# Side-chain swaps in a minibinder against a RimI-like enzyme

The target was a ribosomal protein S18 acetylase RimI-like enzyme from Bacillaceae.

Target sequence: MSFKIMSFAERPIKANDLMTLYHDAGWWGERKEQDIELMLQRVISVGIWKNDVLIGFARAVSDGSFRAYIEDVVIHKEFQKTGIGTKLVSRLLDELSDIDIISVKRI

Starting binder sequence: RSLFLTAKFLDGEWNVIIRKYDGDKLIKMIIMPLPKANTLEDAKKEAKRFVEEFGDYLKSQGFDPAKAEVEFDEDTGTIYIYANN

Modelled complex:
């Protein structure tokens, strides 16, 4: 079983793929694809893929230096409770290594 | 560099607070909720579970999760999470 955790820079996340993941998790059904596309350009994010399928996503809202809030940790329902959420957060924390204070919000 | 871990009741819920030090200087702070902790006993259990779940990350940062112990200090209202030598 091959999972790959990649930053947005390593593998950009497409808005329609994230929208599908949100819908599968029962989240954010009201968000439009164009708004998700804008959001993805403005946050720091990581994704996890099983082959070519996006199965998890996490993002941080940040000023780039002093504060970041990790939000929207979403996992495909068939892969929940397998430790993937923790791996996503851990990878995102590495992307935030230059930020002083990081808070993780419940989703 | 070193990590100092606590759990404390903040803003209506228990949170783990990870402080990273370079010598005596605090250089990073990570705050994560313990959402299933409703009582002190829950918070102690969830703090141990947190260390296990984030074990790889913590180990990469210099904290050995296998040596973790938790103790509650009534004076500060703080659960201390420390690695024995």
């Amino acid at each position: 079983m091959s999972f790959k955790i990649m930053s947005f820079a390593e593998r950009p996340i497409k808005a329609n793929d994230l929208m599908t993941l949100y819908h599968d998790a029962g989240w954010w059904g009201e968000r439009k694809e164009q708004d998700i596309e804008l959001m993805l350009q403005r946050v720091i994010s990581v994704g996890i893929w099983k082959n070519d399928v996006l199965i998890g996503f996490a993002r941080a809202v940040s000023d780039g230096s002093f504060r970041a809030y990790i939000e929207d940790v979403v996992i495909h329902k068939e892969f929940q409770k397998t430790g993937i959420g923790t791996k996503l957060v851990s990878r995102l924390l590495d992307e935030l290594s230059d930020i002083d204070i990081i808070s993780v919000k419940r989703i | 560099r070193s990590l100092f871990l606590t759990a404390k009741f903040l803003d209506g819920e228990w949170n783990v607070i990870i402080r990273k030090y370079d010598g005596d200087k605090l250089i990073k702070m990570i705050i994560m909720p313990l959402p299933k902790a409703n009582t002190l006993e829950d918070a102690k259990k969830e703090a141990k579970r947190f260390v296990e779940e984030f074990g790889d990350y913590l180990k990469s940062q210099g904290f050995d999760p296998a040596k973790a112990e938790v103790e509650f200090d009534e004076d500060t209202g703080t659960i201390y999470i420390y690695a024995n030598n």

All structures and binding effects described here were computed, and none was observed in an experiment.

1. The first mutant carried Y57W, in the binder's first helix. On this prediction, the swap would make binding stronger. Y57 had rested against the target's helical residues S90 and L93, and tryptophan kept those contacts while adding a hydrogen bond to the target's D94. The indole ring offers both a broad nonpolar face and an NH donor, which probably suits a spot where a leucine lies beside an aspartate. This mutant became the baseline, the design on which further swaps were made.

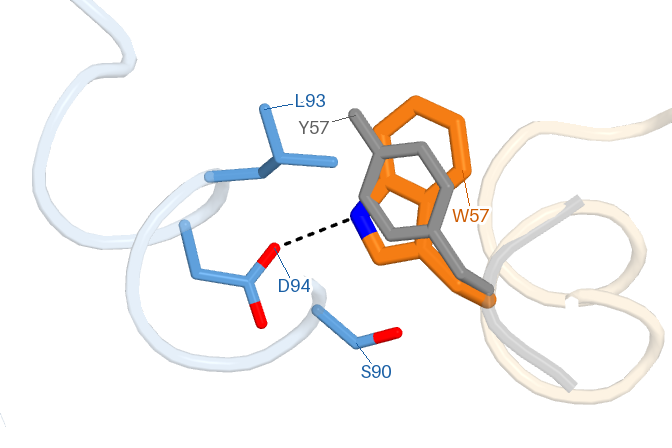
Y57W beside the target's S90, L93 and D94, with the old side chain in gray, the new one in orange and target residues in blue. Here and below, any dashes link polar atoms that lie close in one sampled model; the discussion ignores those that don't recur across predictions.

2. With I30M in the binder's third strand and L34H in the loop after it, predicted binding was severely impaired. I30 had touched the target's L93 and I102, while L34 had made a backbone hydrogen bond to the target's R106. The mutant could not be placed reliably on the target, so there were no new contacts to compare and neither swap could be singled out. The baseline stayed as it was.

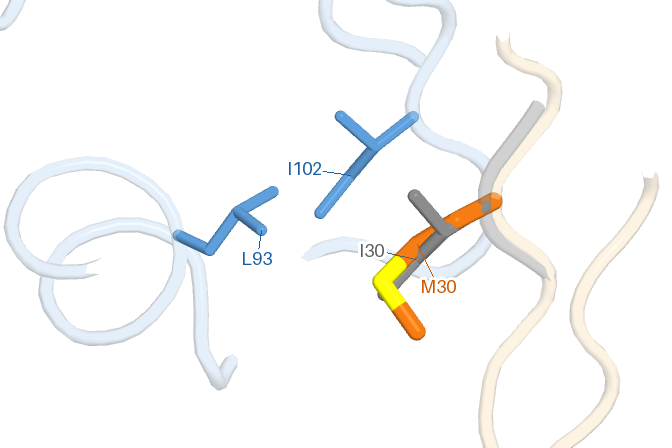
I30M, shown with the target's L93 and I102.

3. Engineered into the baseline, K28H in the third strand and W57N in the helix greatly loosened modelled binding. K28 had lain against the target's S97 and hydrogen-bonded to the backbone of L96, S97 and I99 there. No trustworthy complex emerged for the mutant. Histidine lacks lysine's reach, and asparagine has little of the surface that tryptophan laid over the target's L93, so either loss could have mattered. Both swaps were dropped.

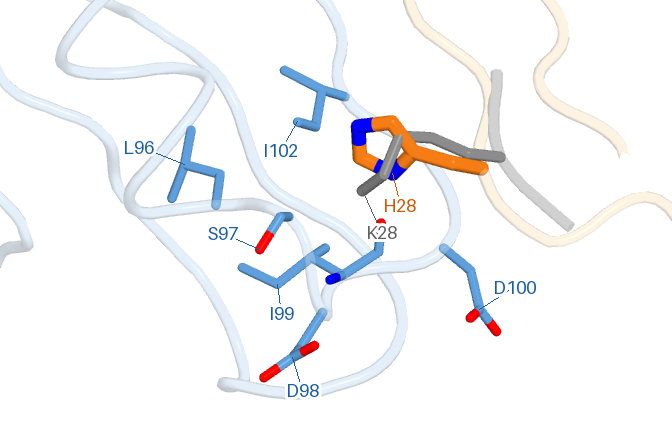
K28H and the target's L96 to D100, along with I102.

4. I31W, alone in the third strand, would make binding weaker according to the prediction. Binder position 31 formed backbone-to-backbone hydrogen bonds with the target's I102 and V104, as paired strands do in a sheet, and these survived the swap. The contacts therefore did not explain the loss. Isoleucine, which branches close to the backbone, may simply have suited the strand better, and it was retained.

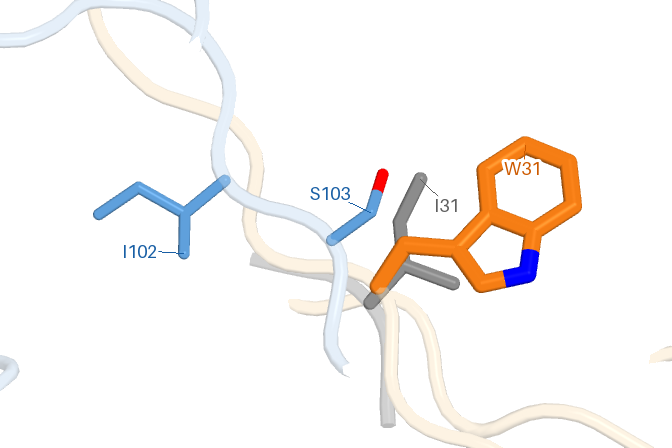
I31W next to the target's I102 and S103.

5. Under K28Y in the strand and F54Q in the helix, computed binding fell sharply, and the baseline stood. The mutant had no dependable position on the target. Tyrosine replaced the lysine that had bonded to the backbone of the target's loop, while glutamine replaced a ring that had covered the target's T86 and V89. A polar amide is generally a poor partner for valine, though the share of each swap was unknown.

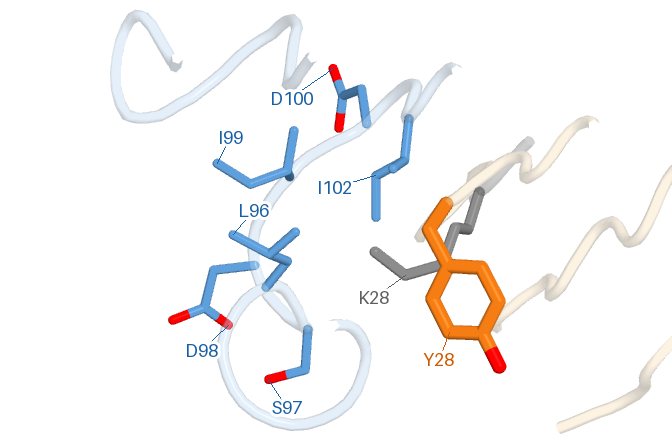
K28Y with the target's L96 to D100 and I102.

6. Introducing P33L at the end of the third strand together with W57D greatly weakened the predicted interaction. P33 had sat against the target's V104 and R106, and W57 against its S90, L93 and D94. The new arrangement was too uncertain to interpret. Aspartate would plausibly have put a negative charge near the target's D94 while uncovering L93, and leucine would have removed proline's restraint on the backbone. Neither was kept.

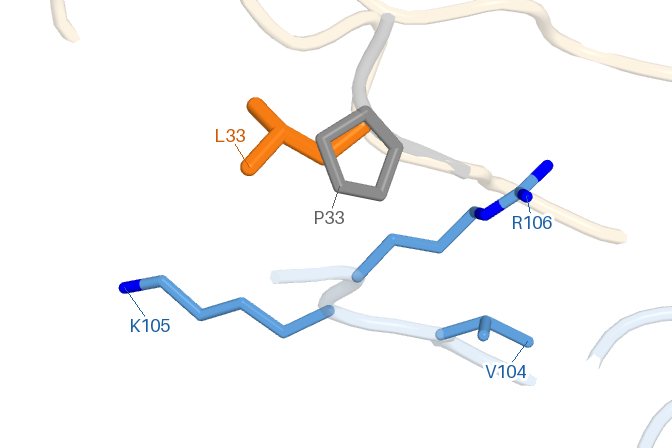
P33L alongside the target's V104, K105 and R106.

7. The prediction for M29T and M32F, both in the third strand, was stronger binding. T29 kept the backbone hydrogen bonds that methionine had made with the target's D100 and I102. M32 had touched only the target's V104, whereas F32 also reached V89 and L93, spanning the target's strand and helix. The binder's P35 also settled against the target's R106. Better hydrophobic filling by phenylalanine was an appealing explanation, but threonine's preference for strands could have helped too. Both swaps entered the baseline.

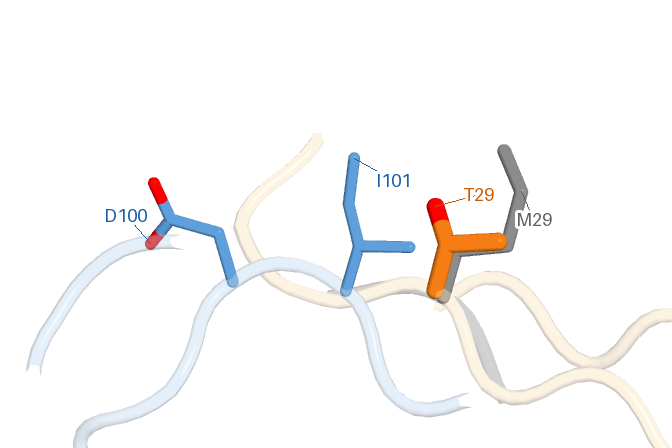
M29T near the target's D100 and I101.

8. Modelled binding was impaired by the neighboring helix swaps E53Q and F54R. E53 had leaned on the target's T86 and hydrogen-bonded to it, but glutamine only grazed it. R54 still met the target's T86 but lost the contact with V89 that phenylalanine had made. A charged side chain seemed a poor substitute for a ring beside that valine, although the two swaps were not separated. The baseline was unchanged.

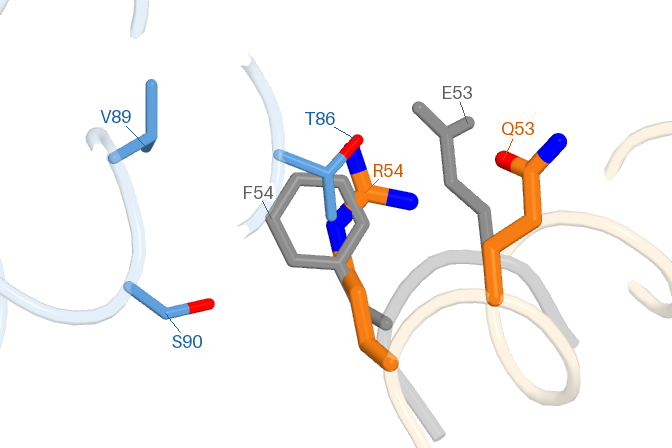
F54R and E53Q with the target's T86, V89 and S90.

9. Made together, I31V in the strand and Q61A in the helix loosened predicted binding and were discarded. V31 preserved the backbone pairing with the target's I102 and V104. Q61 had only brushed the target's D94, and alanine made no lasting contact. These small differences did little to account for the result. Valine also favors strands, so if position 31 was responsible, branching alone was not what made isoleucine suitable.

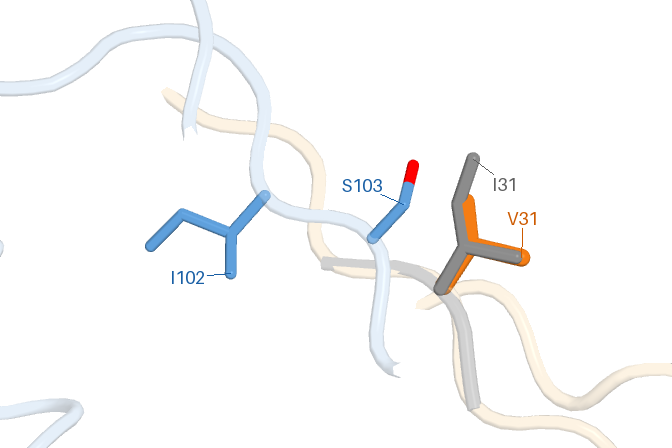
I31V beside the target's I102 and S103.

10. On this prediction, K28T in the strand with F54Y in the helix would strengthen binding. T28 gave up lysine's contacts with the target's L96 and S97, kept a hydrogen bond to the I99 backbone and gained contact with I102. Y54 covered the target's T86 and V89 as phenylalanine had, and a salt bridge appeared between the binder's R1 and the target's D98. Threonine's hydroxyl and methyl groups may suit a site that offers both backbone and a nonpolar side chain, but the gain belonged to the pair. This became the new baseline.

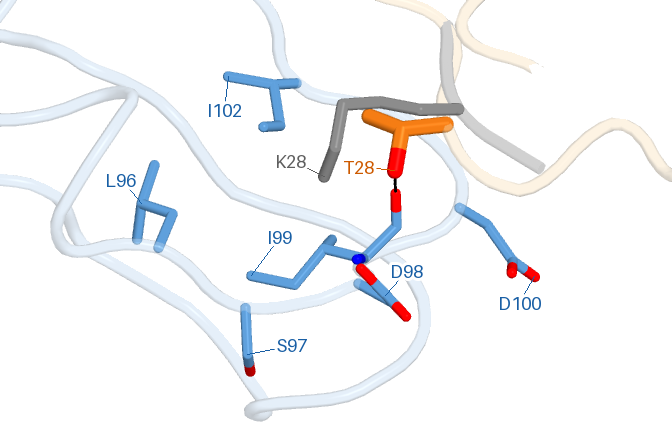
K28T shown against the target's L96 to D100 and I102.

11. With T28W and W57V, expected binding was heavily impaired, and no credible bound arrangement was found. Tryptophan may have been too bulky where threonine had fitted against the target's I99 and I102. Valine, meanwhile, could not reproduce W57's hydrogen bond to the target's D94, offered less surface to L93 and tends to sit poorly in helices. Both swaps were set aside.

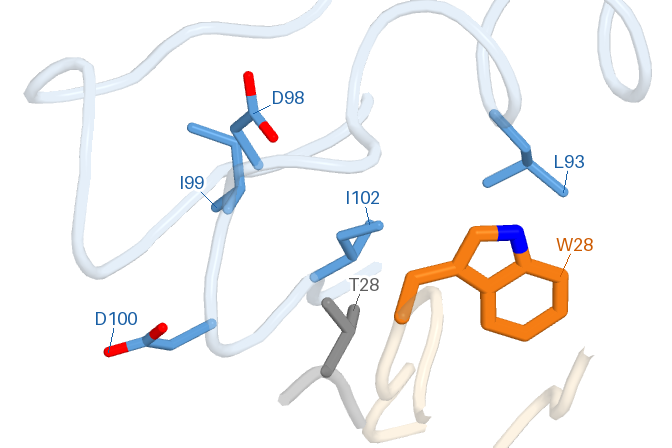
T28W among the target's L93, D98, I99, D100 and I102.

12. Added to the baseline, P35M in the loop and E53K in the helix roughly preserved predicted binding. M35 made only glancing contact with the target's R106, where proline had rested. K53 still lay against the target's T86 but lost the hydrogen bond, and the salt bridge from the binder's R1 to the target's D98 disappeared. That so little changed, even with a charge reversal, suggested these contacts were secondary. With no clear gain, the baseline remained.

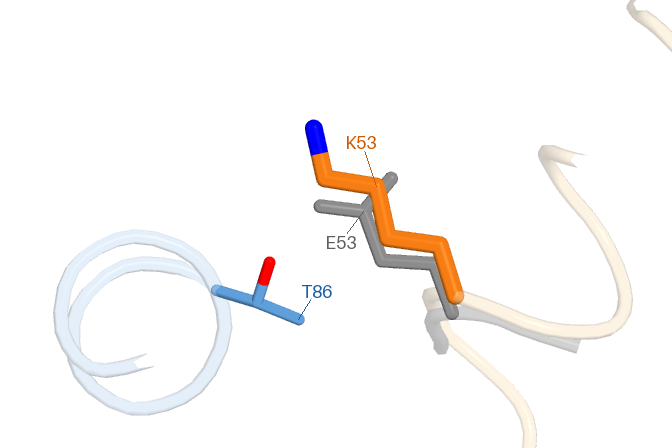
E53K next to the target's T86.

13. F32T in the strand and Y54L in the helix would make binding much weaker, by this prediction. T32 held only the target's V104, losing V89 and L93, and L54 touched the target's S90 in place of T86 and V89. The binder's P33 moved from the target's V104 and R106 to K105, its F50 met the target's I107, and its R1 salt bridge was lost. Removing both rings from around the target's V89 apparently let the interface shift. The mutant was dropped.

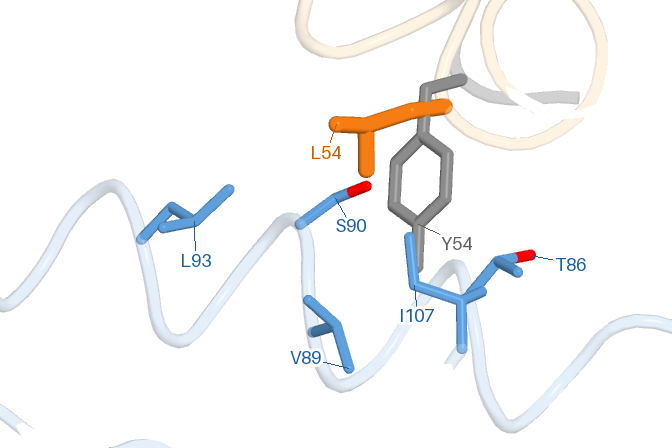
Y54L with the target's T86, V89, S90, L93 and I107.

14. Computed binding was about preserved under I30M in the strand and E53N in the helix, so the baseline stayed. M30 met the target's L93 and I102 just as isoleucine had. N53 scarcely reached the target's T86, and the binder's F32 lost contact with the target's V89. Methionine thus seemed an acceptable hydrophobic substitute. This cast suspicion on L34H in the second mutant, although that had been built on a different baseline.

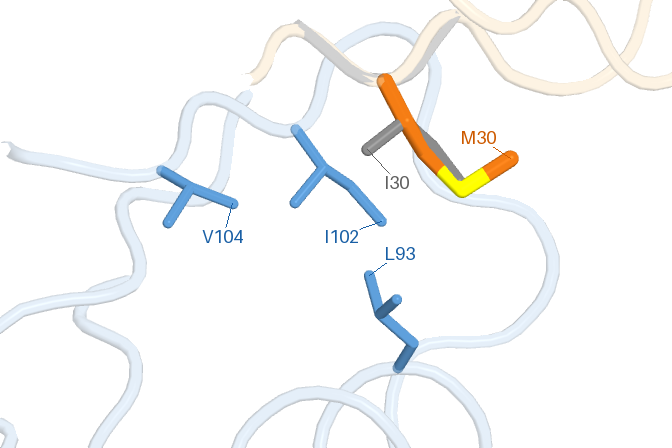
I30M beside the target's L93, I102 and V104.

15. Combining P35K in the loop with Y54K in the helix loosened modelled binding drastically. K35 hardly touched the target's R106, and K54 kept the target's T86 but lost V89. The binder's E53 also let go of T86, and its R1 parted from the target's D98. As with arginine earlier, a positive side chain at 54 failed to cover the valine, while K35 may have been repelled by the target's R106. Neither swap was carried forward.

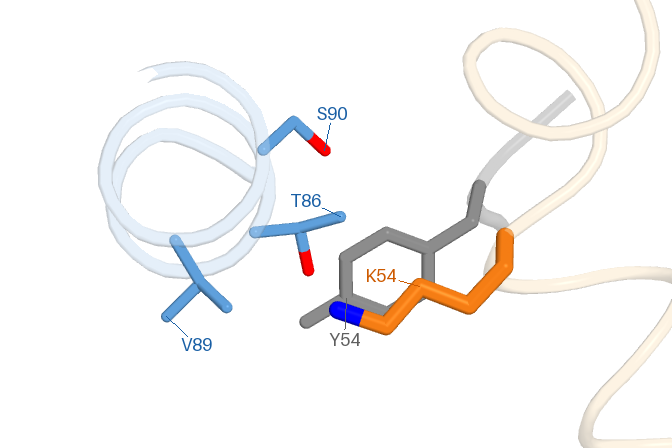
Y54K near the target's T86, V89 and S90.

16. The single strand swap F32L was predicted to make binding weaker. Leucine retained the target's V104 but reached neither V89 nor L93, and the binder's R1 salt bridge was again absent. With no partner swap, this mutant showed directly that the model preferred phenylalanine here. Methionine, threonine and leucine had each touched only V104, which suggested that spanning the gap to the target's helix took a large ring. F32 stayed.

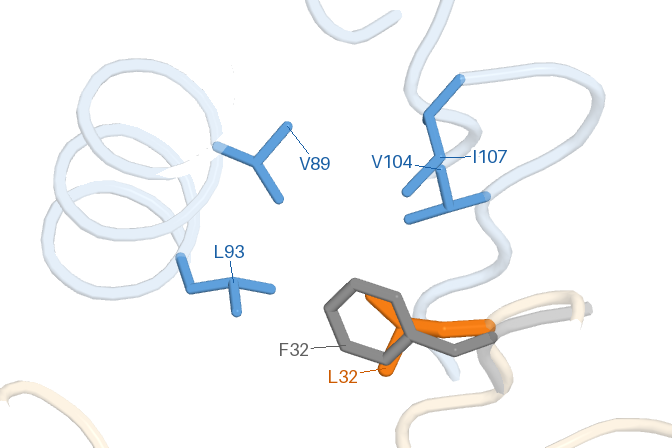
F32L with the target's V89, L93, V104 and I107.

17. Predicted binding was impaired under I27E in the strand and W57K in the helix. I27 had skimmed the target's D98, I99 and D100, and glutamate skimmed only I99 and D100. K57 kept contact with the target's S90 and L93 and formed a salt bridge with D94, while the binder's R1 lost its own with D98. The new charge pair may not have repaid the loss of the ring, or E27 may have been unwelcome near the target's aspartates. The baseline held.

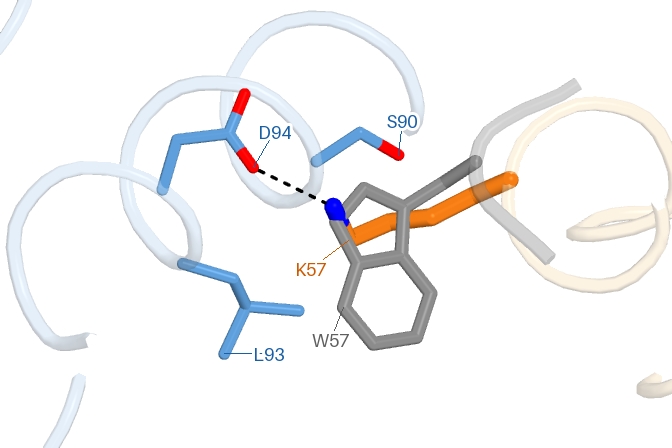
W57K alongside the target's S90, L93 and D94.

18. Engineered into the baseline, F32P and Y54I greatly loosened computed binding and left no reliable model of the complex. Both rings that had contacted the target's V89 were gone. Proline also lacks a backbone NH and could have distorted the binder's strand right beside its pairing with the target, while isoleucine is a less natural helix residue. Both swaps were abandoned.

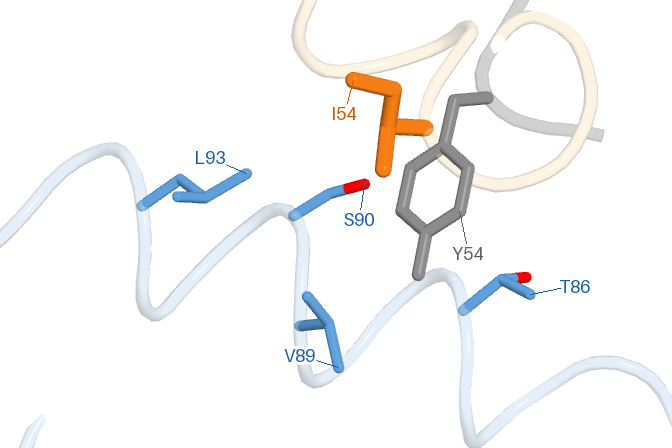
Y54I with the target's T86, V89, S90 and L93.

19. On this prediction, E53D in the helix would leave binding essentially unchanged. The shorter aspartate only just reached the target's T86 and lost glutamate's hydrogen bond to it. Because this swap came alone, it was the clearest sign that the bond contributed little, in line with the mutants carrying lysine or asparagine there. E53 was retained.

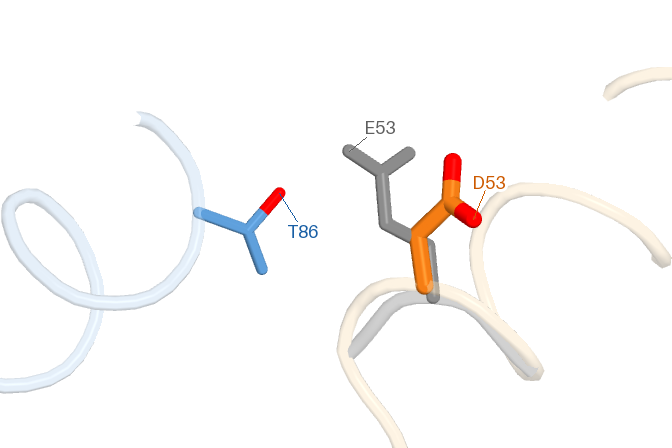
E53D beside the target's T86.

The best design overall was the tenth mutant, which differed from the start by K28T, M29T, M32F, F54Y and Y57W. Its interface was modelled with confidence, and its predicted binding was far better than that of the starting binder.

Final binder sequence: RSLFLTAKFLDGEWNVIIRKYDGDKLITTIIFPLPKANTLEDAKKEAKRFVEEYGDWLKSQGFDPAKAEVEFDEDTGTIYIYANN

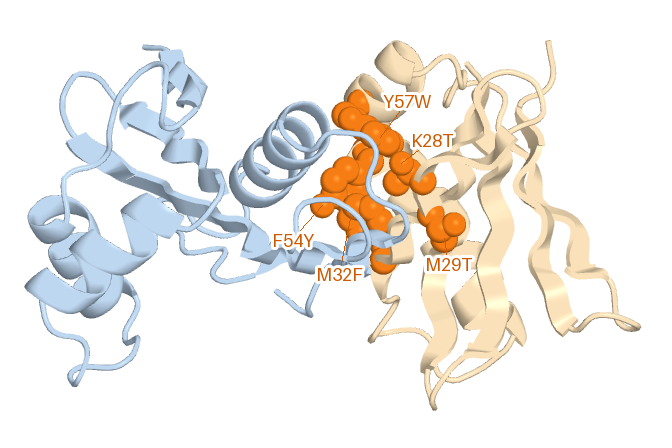
The whole final complex, with the target in pale blue, the binder in pale orange and side chains that differ from the start as orange spheres.

For this target, the predictions favored a binder that paired a strand with the target's D100, I102 and V104, through the backbone of binder positions 29 and 31, and covered the adjoining hydrophobic surface. In that strand they favored isoleucine at 31, isoleucine or methionine at 30 against the target's L93 and I102, and phenylalanine at 32 to reach the target's V89, L93 and V104. Threonines at 28 and 29 belonged to the best design, though each arrived with another swap, and P33 lay against the target's V104 and R106.

Along the binder's helix, the predictions favored an aromatic ring at 54 over the target's T86 and V89, and tryptophan at 57 to cover S90 and L93 while hydrogen-bonding to D94. Binder position 53 tolerated several polar residues, and the contacts made by the binder's R1 and P35 appeared dispensable. The changes to avoid were trading the rings at 32, 54 or 57 for nonaromatic side chains, putting tryptophan at 31 and, less certainly, placing a ring at 28. Apart from I31W and F32L, those warnings rested on paired swaps.